# Nanobody substitutions against a YjbQ family protein

The nanobody covered a patch on a YjbQ family protein from Thermoprotei where an acidic loop runs into a helix, with aromatic side chains exposed alongside.

Target sequence: MPNVLEIPMKGEYDVYDITHEISKYAKENNVQNGIIIVYSKDPLVRFITIEYDADLLLDFKKLLSEIAGDNRFLKASILSPSITIPVINGRLELGSFQQIVVLDLNEREGTRKICFLAVEY

Starting nanobody: QVQLVESGGGLVRTGGSLRLSCAASGSSFSGYSFKWYRQAPGLQREWIATIGRSGRVLYASSVEGRFTGSRENEETVYLYLNNLEPEDTAVYYCEVGRYGKPPAYWGQGTQVTVSS

All structures and changes in binding described here were predicted, not measured. Residues are numbered sequentially along each chain, not by an antibody scheme.

At the start, the binder's Trp47, Thr50 and Leu58 lay against target Tyr52, and its Lys35, Glu95 and Ala104 against target Phe97. Binder Ser54 and Arg56 made polar contacts with target Asp55. Each trial was built on and compared with the baseline, the best design up to that point.

## Trial 1: S33L/L58Y/K101T/P102S

S33L/L58Y/K101T/P102S gave a large predicted loss, and the complex could not be modelled reliably. In CDR1, Ser33 had hydrogen-bonded to target Glu51, which a leucine side chain cannot do. In CDR2, Leu58 had rested on target Tyr52, Asp53 and Ala54. The two CDR3 residues had no steady contacts, but no single cause could be isolated.

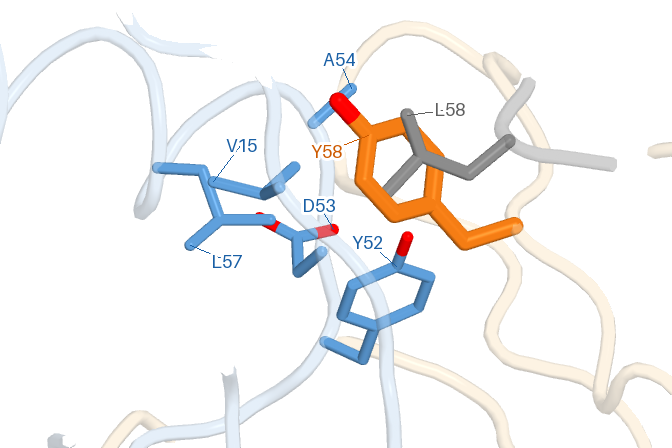
L58Y near target Tyr52, Asp53 and Ala54, with the old side chain gray, the new one orange and target residues blue. Here and below, any dashes link polar atoms that lie close in one sampled model; the text goes by what most predictions agree on, which may be fewer bonds.

## Trial 2: G97T

G97T was predicted to weaken binding greatly. Gly97 in CDR3 had only grazed target Phe97, and the variant had no convincing placement. Branching close to the backbone may suit this position poorly, though the contacts did not settle it.

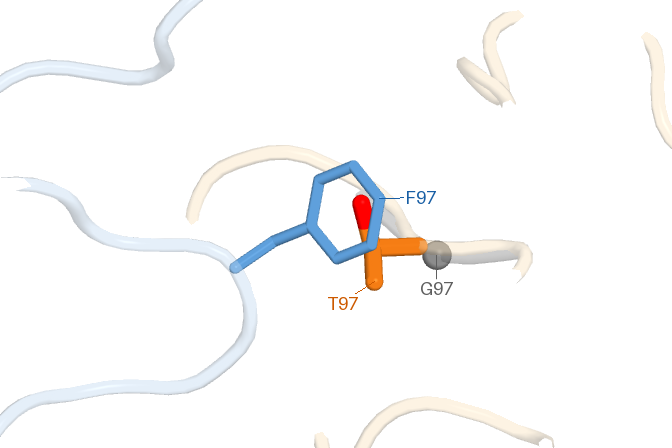
G97T laid onto the earlier pose, beside target Phe97.

## Trial 3: S33D

With S33D, predicted binding was much weaker and the pose uncertain. A CDR1 hydroxyl that had bonded to target Glu51 became a carboxylate, which that acid and nearby target Asp53 probably repelled.

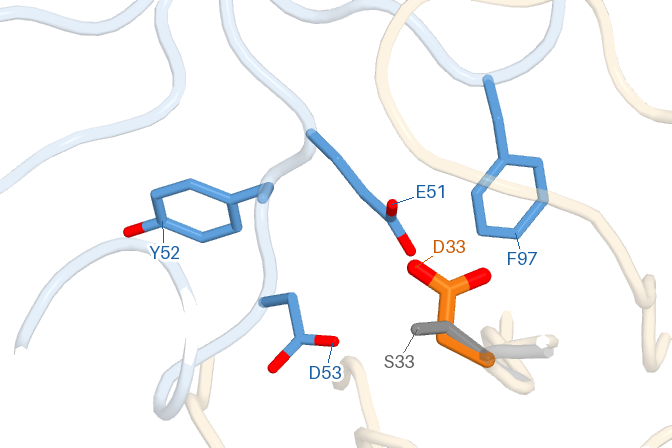
S33D laid onto the earlier pose, near target Glu51, Tyr52, Asp53 and Phe97.

## Trial 4: E95M

E95M was predicted to strengthen binding and became the baseline. Both side chains at this CDR3 position packed against target Phe97. Methionine likely suited the ring better, while also removing a negative charge from an acidic neighbourhood. In the new model, binder Ser33 bonded to target Asp53, and binder Lys35 formed a salt bridge with target Glu51.

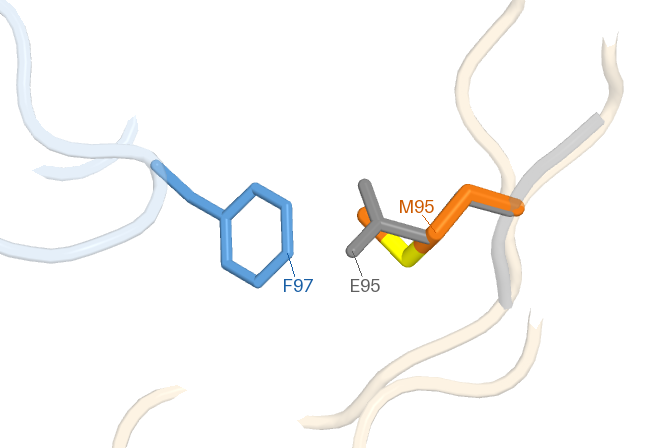
E95M beside target Phe97, with the old binder laid onto the new pose.

## Trial 5: G55S

G55S left predicted binding about the same and was not kept. Neither residue at this CDR2 position made steady contact with the target.

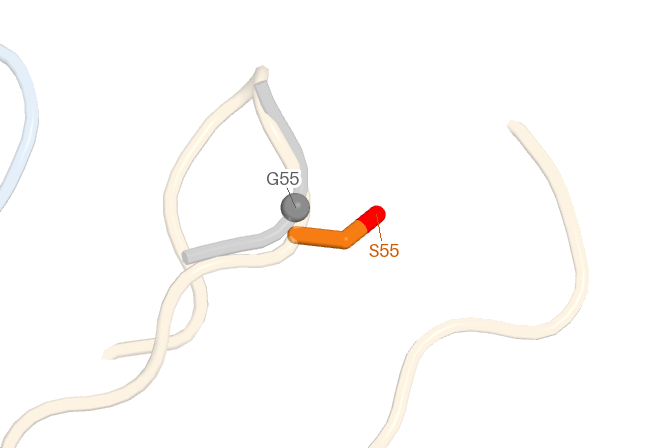
G55S, with no target residue close enough to be drawn.

## Trial 6: S33H/L58V

S33H/L58V was expected to hurt. His33 kept the hydrogen bond to target Asp53 and added packing on target Glu51. The shorter Val58 still touched target Tyr52 and Ala54 but no longer reached Asp53. Either the lost reach or the histidine's bulk could have been responsible.

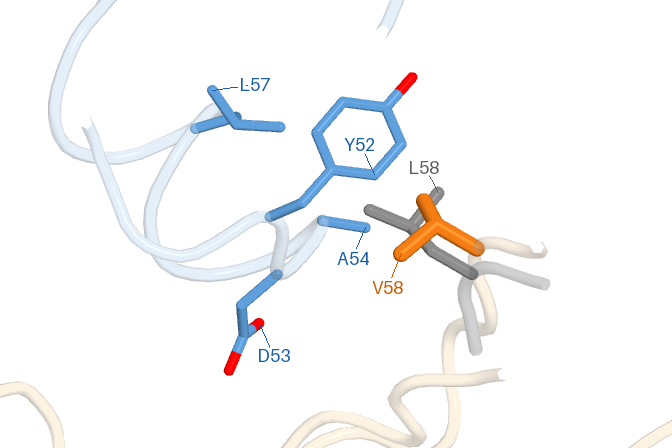
L58V near target Tyr52, Asp53, Ala54 and Leu57.

## Trial 7: T50Y/R53N

The predicted effect of T50Y/R53N was negative. In CDR2, Thr50 had hydrogen-bonded to the backbone of target Tyr52, whereas Tyr50 bonded to that of target Ala54. Arg53 had formed a backbone hydrogen bond with target Asp55 and a salt bridge with target Asp59; Asn53 kept neither. Binder Ser54 also let go of Asp55. New contacts through binder Ser61 and Tyr99 apparently did not compensate for the loosened hold on the helix.

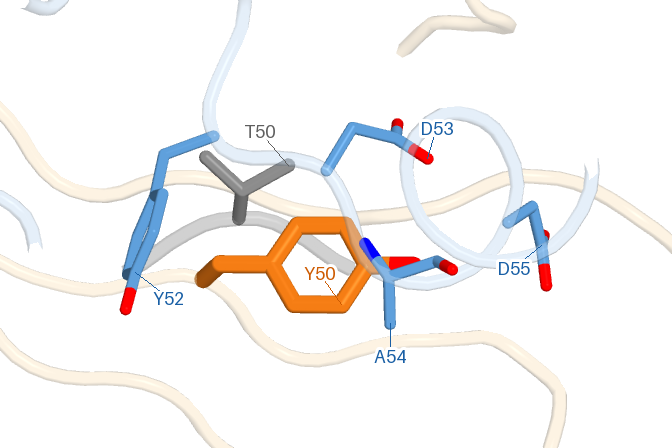
T50Y near target Tyr52, Asp53, Ala54 and Asp55.

## Trial 8: S54A

Predicted binding was weaker with S54A. Ser54 in CDR2 had held target Asp55 through both side-chain and backbone hydrogen bonds, and alanine lost all steady contact. Target Asp59 traded its salt bridge with binder Arg53 for a hydrogen bond with binder Tyr99. The hydroxyl seems to have helped anchor this loop.

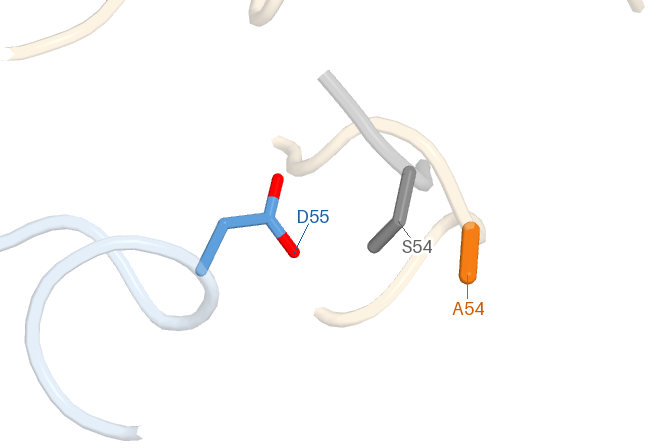
S54A beside target Asp55.

## Trial 9: K35R/S54Y

K35R/S54Y brought a large predicted loss, with no dependable pose. Lys35 in CDR1 had lain against target Phe97 while pairing with target Glu51. Arginine kept the charge but changed the shape, and tyrosine put a large ring where serine had bonded to target Asp55. Either could have disturbed the fit.

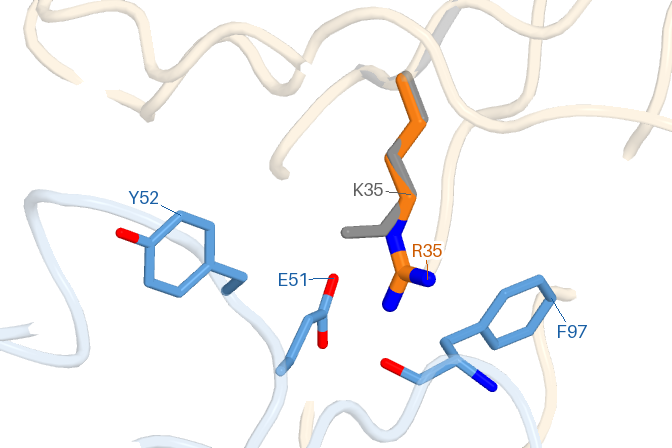
K35R laid onto the earlier pose, near target Glu51, Tyr52 and Phe97.

## Trial 10: G52D/R53K/R56M/Y99W

G52D/R53K/R56M/Y99W was expected to hurt badly, and its placement was unresolved. Binder Gly52 had sat just within reach of target Asp53 and Asp55, so aspartate there probably crowded like charges together. R56M removed the positive charge that paired with Asp55, and R53K altered the partner of target Asp59. Tyr99 in CDR3 had packed on target Glu51 and Leu56; the effect of replacing it could not be separated from the rest.

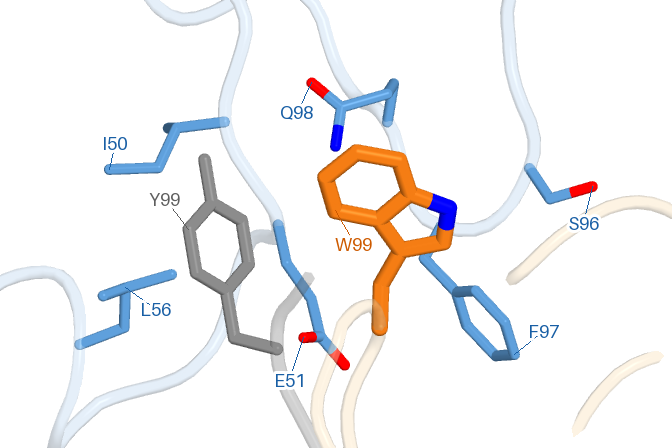
Y99W near target Glu51, Leu56, Phe97 and Gln98.

## Trial 11: S33W/R53H

For S33W/R53H, predicted binding was far weaker, and no trustworthy complex emerged. Tryptophan may have been too large for the place where Ser33 bonded to target Asp53. Histidine, shorter and mostly neutral, was unlikely to reproduce the salt bridge from Arg53 to target Asp59.

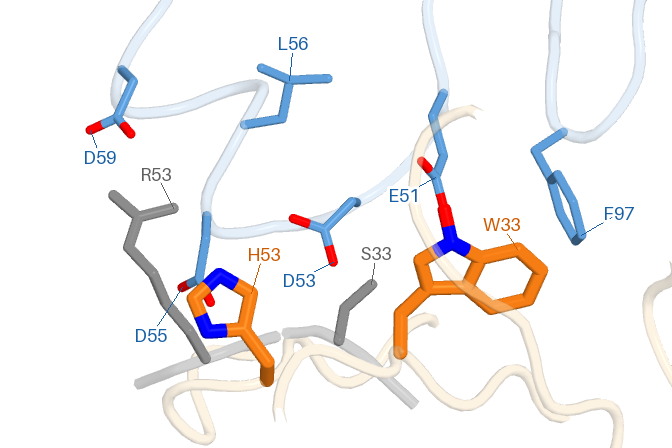
R53H and S33W near target Glu51, Asp53, Asp55 and Asp59.

## Trial 12: T50V/Y99K

T50V/Y99K was predicted to weaken binding sharply, leaving the pose in doubt. Valine resembles threonine in shape but lacks a hydroxyl to offer the backbone of target Tyr52. Lysine removed the ring that had rested on target Glu51 and Leu56. Positive charge alone was apparently not enough on this acidic surface.

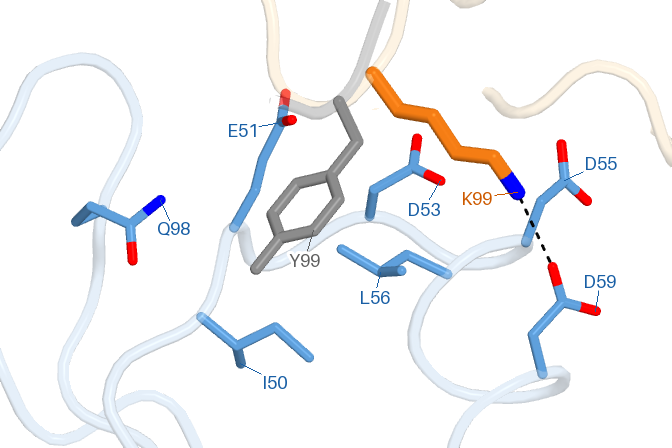
Y99K near target Glu51, Asp53, Asp55, Leu56 and Asp59.

## Trial 13: G52K/R56S

The predicted effect of G52K/R56S was strongly negative, and the binder found no clear seat. Serine could not replace Arg56, which had packed on target Ala54 and paired with target Asp55. Lysine brought a compatible charge, but perhaps had no room where Gly52 had approached the target.

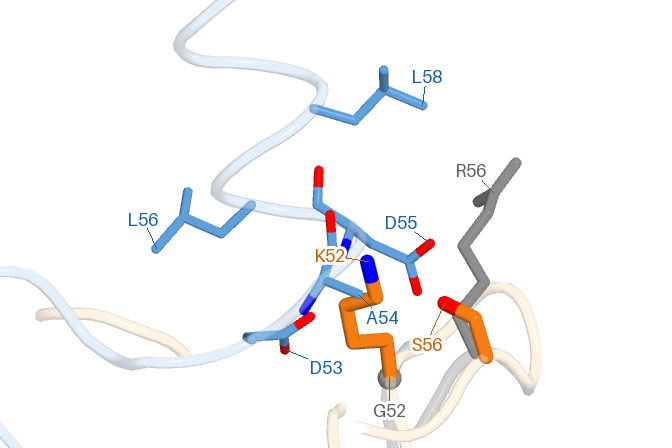
R56S and G52K laid onto the earlier pose, near target Asp53, Ala54 and Asp55.

## Trial 14: G97R/A104S

G97R/A104S produced a predicted gain and was carried forward. Gly97 had no steady contact in the baseline, whereas Arg97 packed on target Glu51 and Phe97 and formed a salt bridge with Glu51. Ser104 touched Phe97 more lightly than alanine had. The contacts pointed to arginine, which unlike threonine has a long, flexible stem and a charged tip, but it was not tested alone.

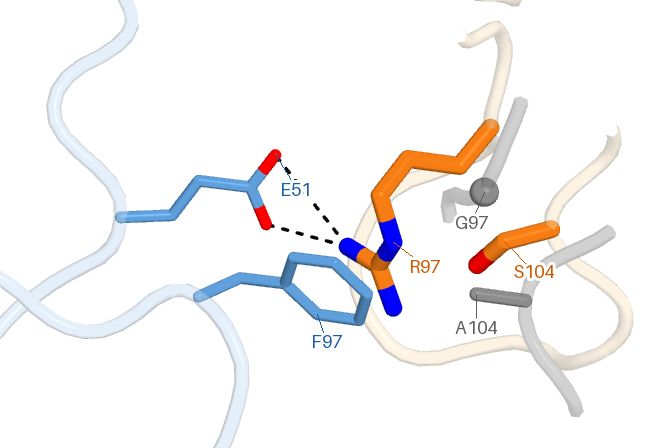
G97R and A104S beside target Glu51 and Phe97.

## Trial 15: R98K

R98K made essentially no predicted difference, so the baseline stood. The swap preserved the charge at a CDR3 position where neither side chain engaged the target.

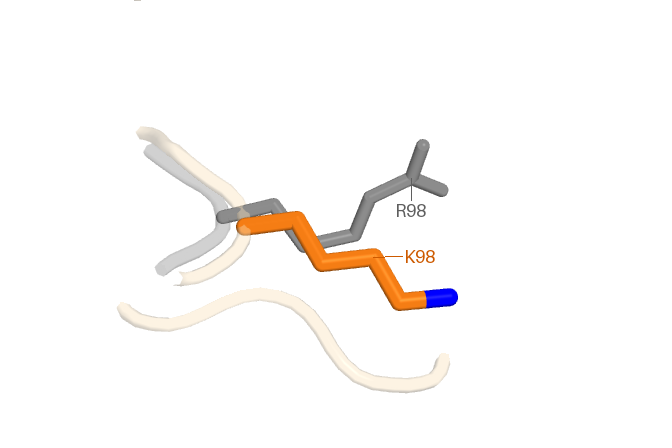
R98K, with no target residue close enough to be drawn.

## Trial 16: G52Y/R97Q

Predicted binding was much weaker with G52Y/R97Q, and the complex was poorly defined. Neutral glutamine could not keep the salt bridge from Arg97 to target Glu51. Tyrosine, meanwhile, added bulk where Gly52 had skimmed target Asp53 and Asp55. Both were plausible causes.

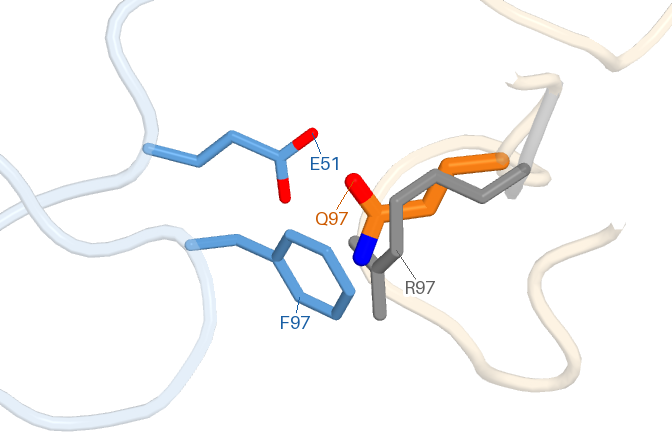
R97Q laid onto the earlier pose, beside target Glu51 and Phe97.

## Trial 17: S28D/G31N/R98K/P103E

S28D/G31N/R98K/P103E was expected to help and became the baseline. None of these CDR1 and CDR3 positions contacted the target steadily, before or after. Elsewhere, binder Tyr99 left target Glu51 and bonded to target Asp59, while binder Ser33 lost its bond to target Asp53. These shifts did not clearly explain the result.

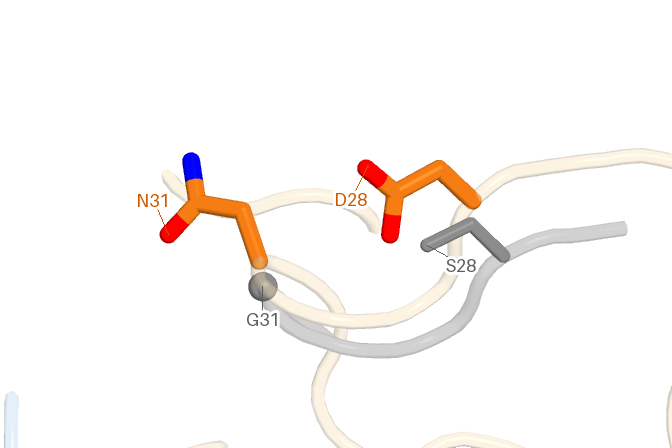
S28D and G31N, with no target residue close enough to be drawn.

## Trial 18: M95L/Y99W

With M95L/Y99W, predicted binding was stronger, and both substitutions were kept. Leu95 preserved the packing on target Phe97, and binder Lys35 gained contact with that ring. Trp99 gave up tyrosine's hydrogen bond to target Asp59 but spread across target Asp55 as well as Leu56. Binder Arg53 lost its packing on Asp55 and its salt bridge to Asp59. Better nonpolar packing may have outweighed these losses, though neither substitution was isolated. The tryptophan was evidently tolerable here, despite its company in trial 10 faring poorly.

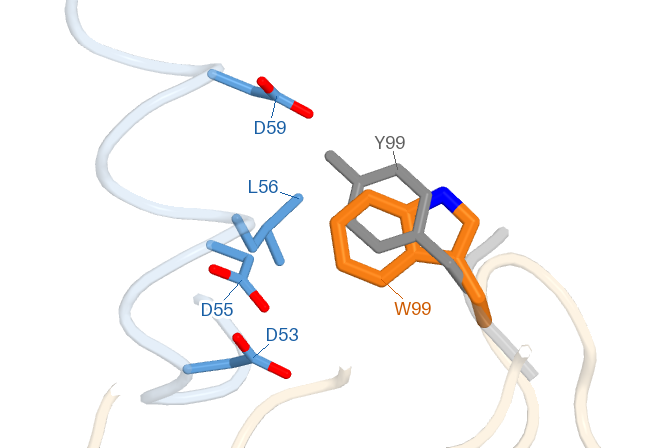
Y99W near target Asp53, Asp55, Leu56 and Asp59.

## Trial 19: T50V/S104D

T50V/S104D caused a large predicted loss. Val50 still touched target Tyr52 but lost the hydrogen bond to its backbone and the packing on target Asp53. Ser104 had by then settled against target Phe97; Asp104 made no steady contact, and binder Lys35 and Leu95 also left the ring. The missing hydroxyl and the carboxylate near Phe97 may both have contributed.

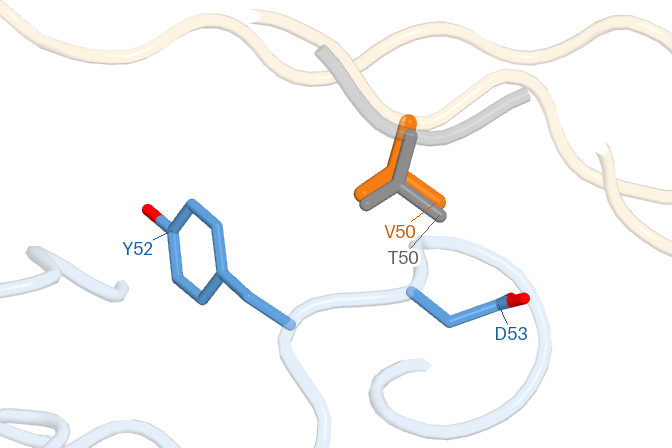
T50V beside target Tyr52 and Asp53.

## The final design

The best design came from trial 18 and carried S28D/G31N/E95L/G97R/R98K/Y99W/P103E/A104S. Its predicted binding was far stronger than that of the start, and its interface was modelled with confidence.

Final nanobody: QVQLVESGGGLVRTGGSLRLSCAASGSDFSNYSFKWYRQAPGLQREWIATIGRSGRVLYASSVEGRFTGSRENEETVYLYLNNLEPEDTAVYYCLVRKWGKPESYWGQGTQVTVSS

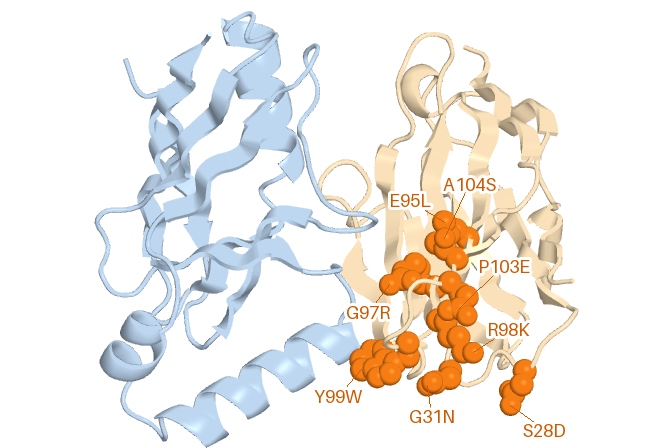
The final complex, with the target pale blue, the binder pale orange and side chains that differ from the start as orange spheres.

## What this target wants

Around target Phe97, the predictions favored a nonpolar residue at binder position 95 (methionine or leucine), with Lys35 and Arg97 laying their stems on the ring and their charges on target Glu51. A broad aromatic at binder position 99 suited target Leu56.

Along the loop and helix, they favored the original CDR2: Thr50 bonding to the backbone of target Tyr52, Leu58 packing there alongside framework Trp47, and the Arg53 backbone, Ser54 hydroxyl and Arg56 charge converging on target Asp55.

They argued against acids at binder positions 33 and 95, and against removing the hydroxyl at 54. Less certainly, since those substitutions came in combinations, they favored keeping Gly52 and Thr50, a small polar residue at 33, and a small neutral one at 104. Added acids were tolerated at binder positions 28 and 103, which made no steady contact with the target.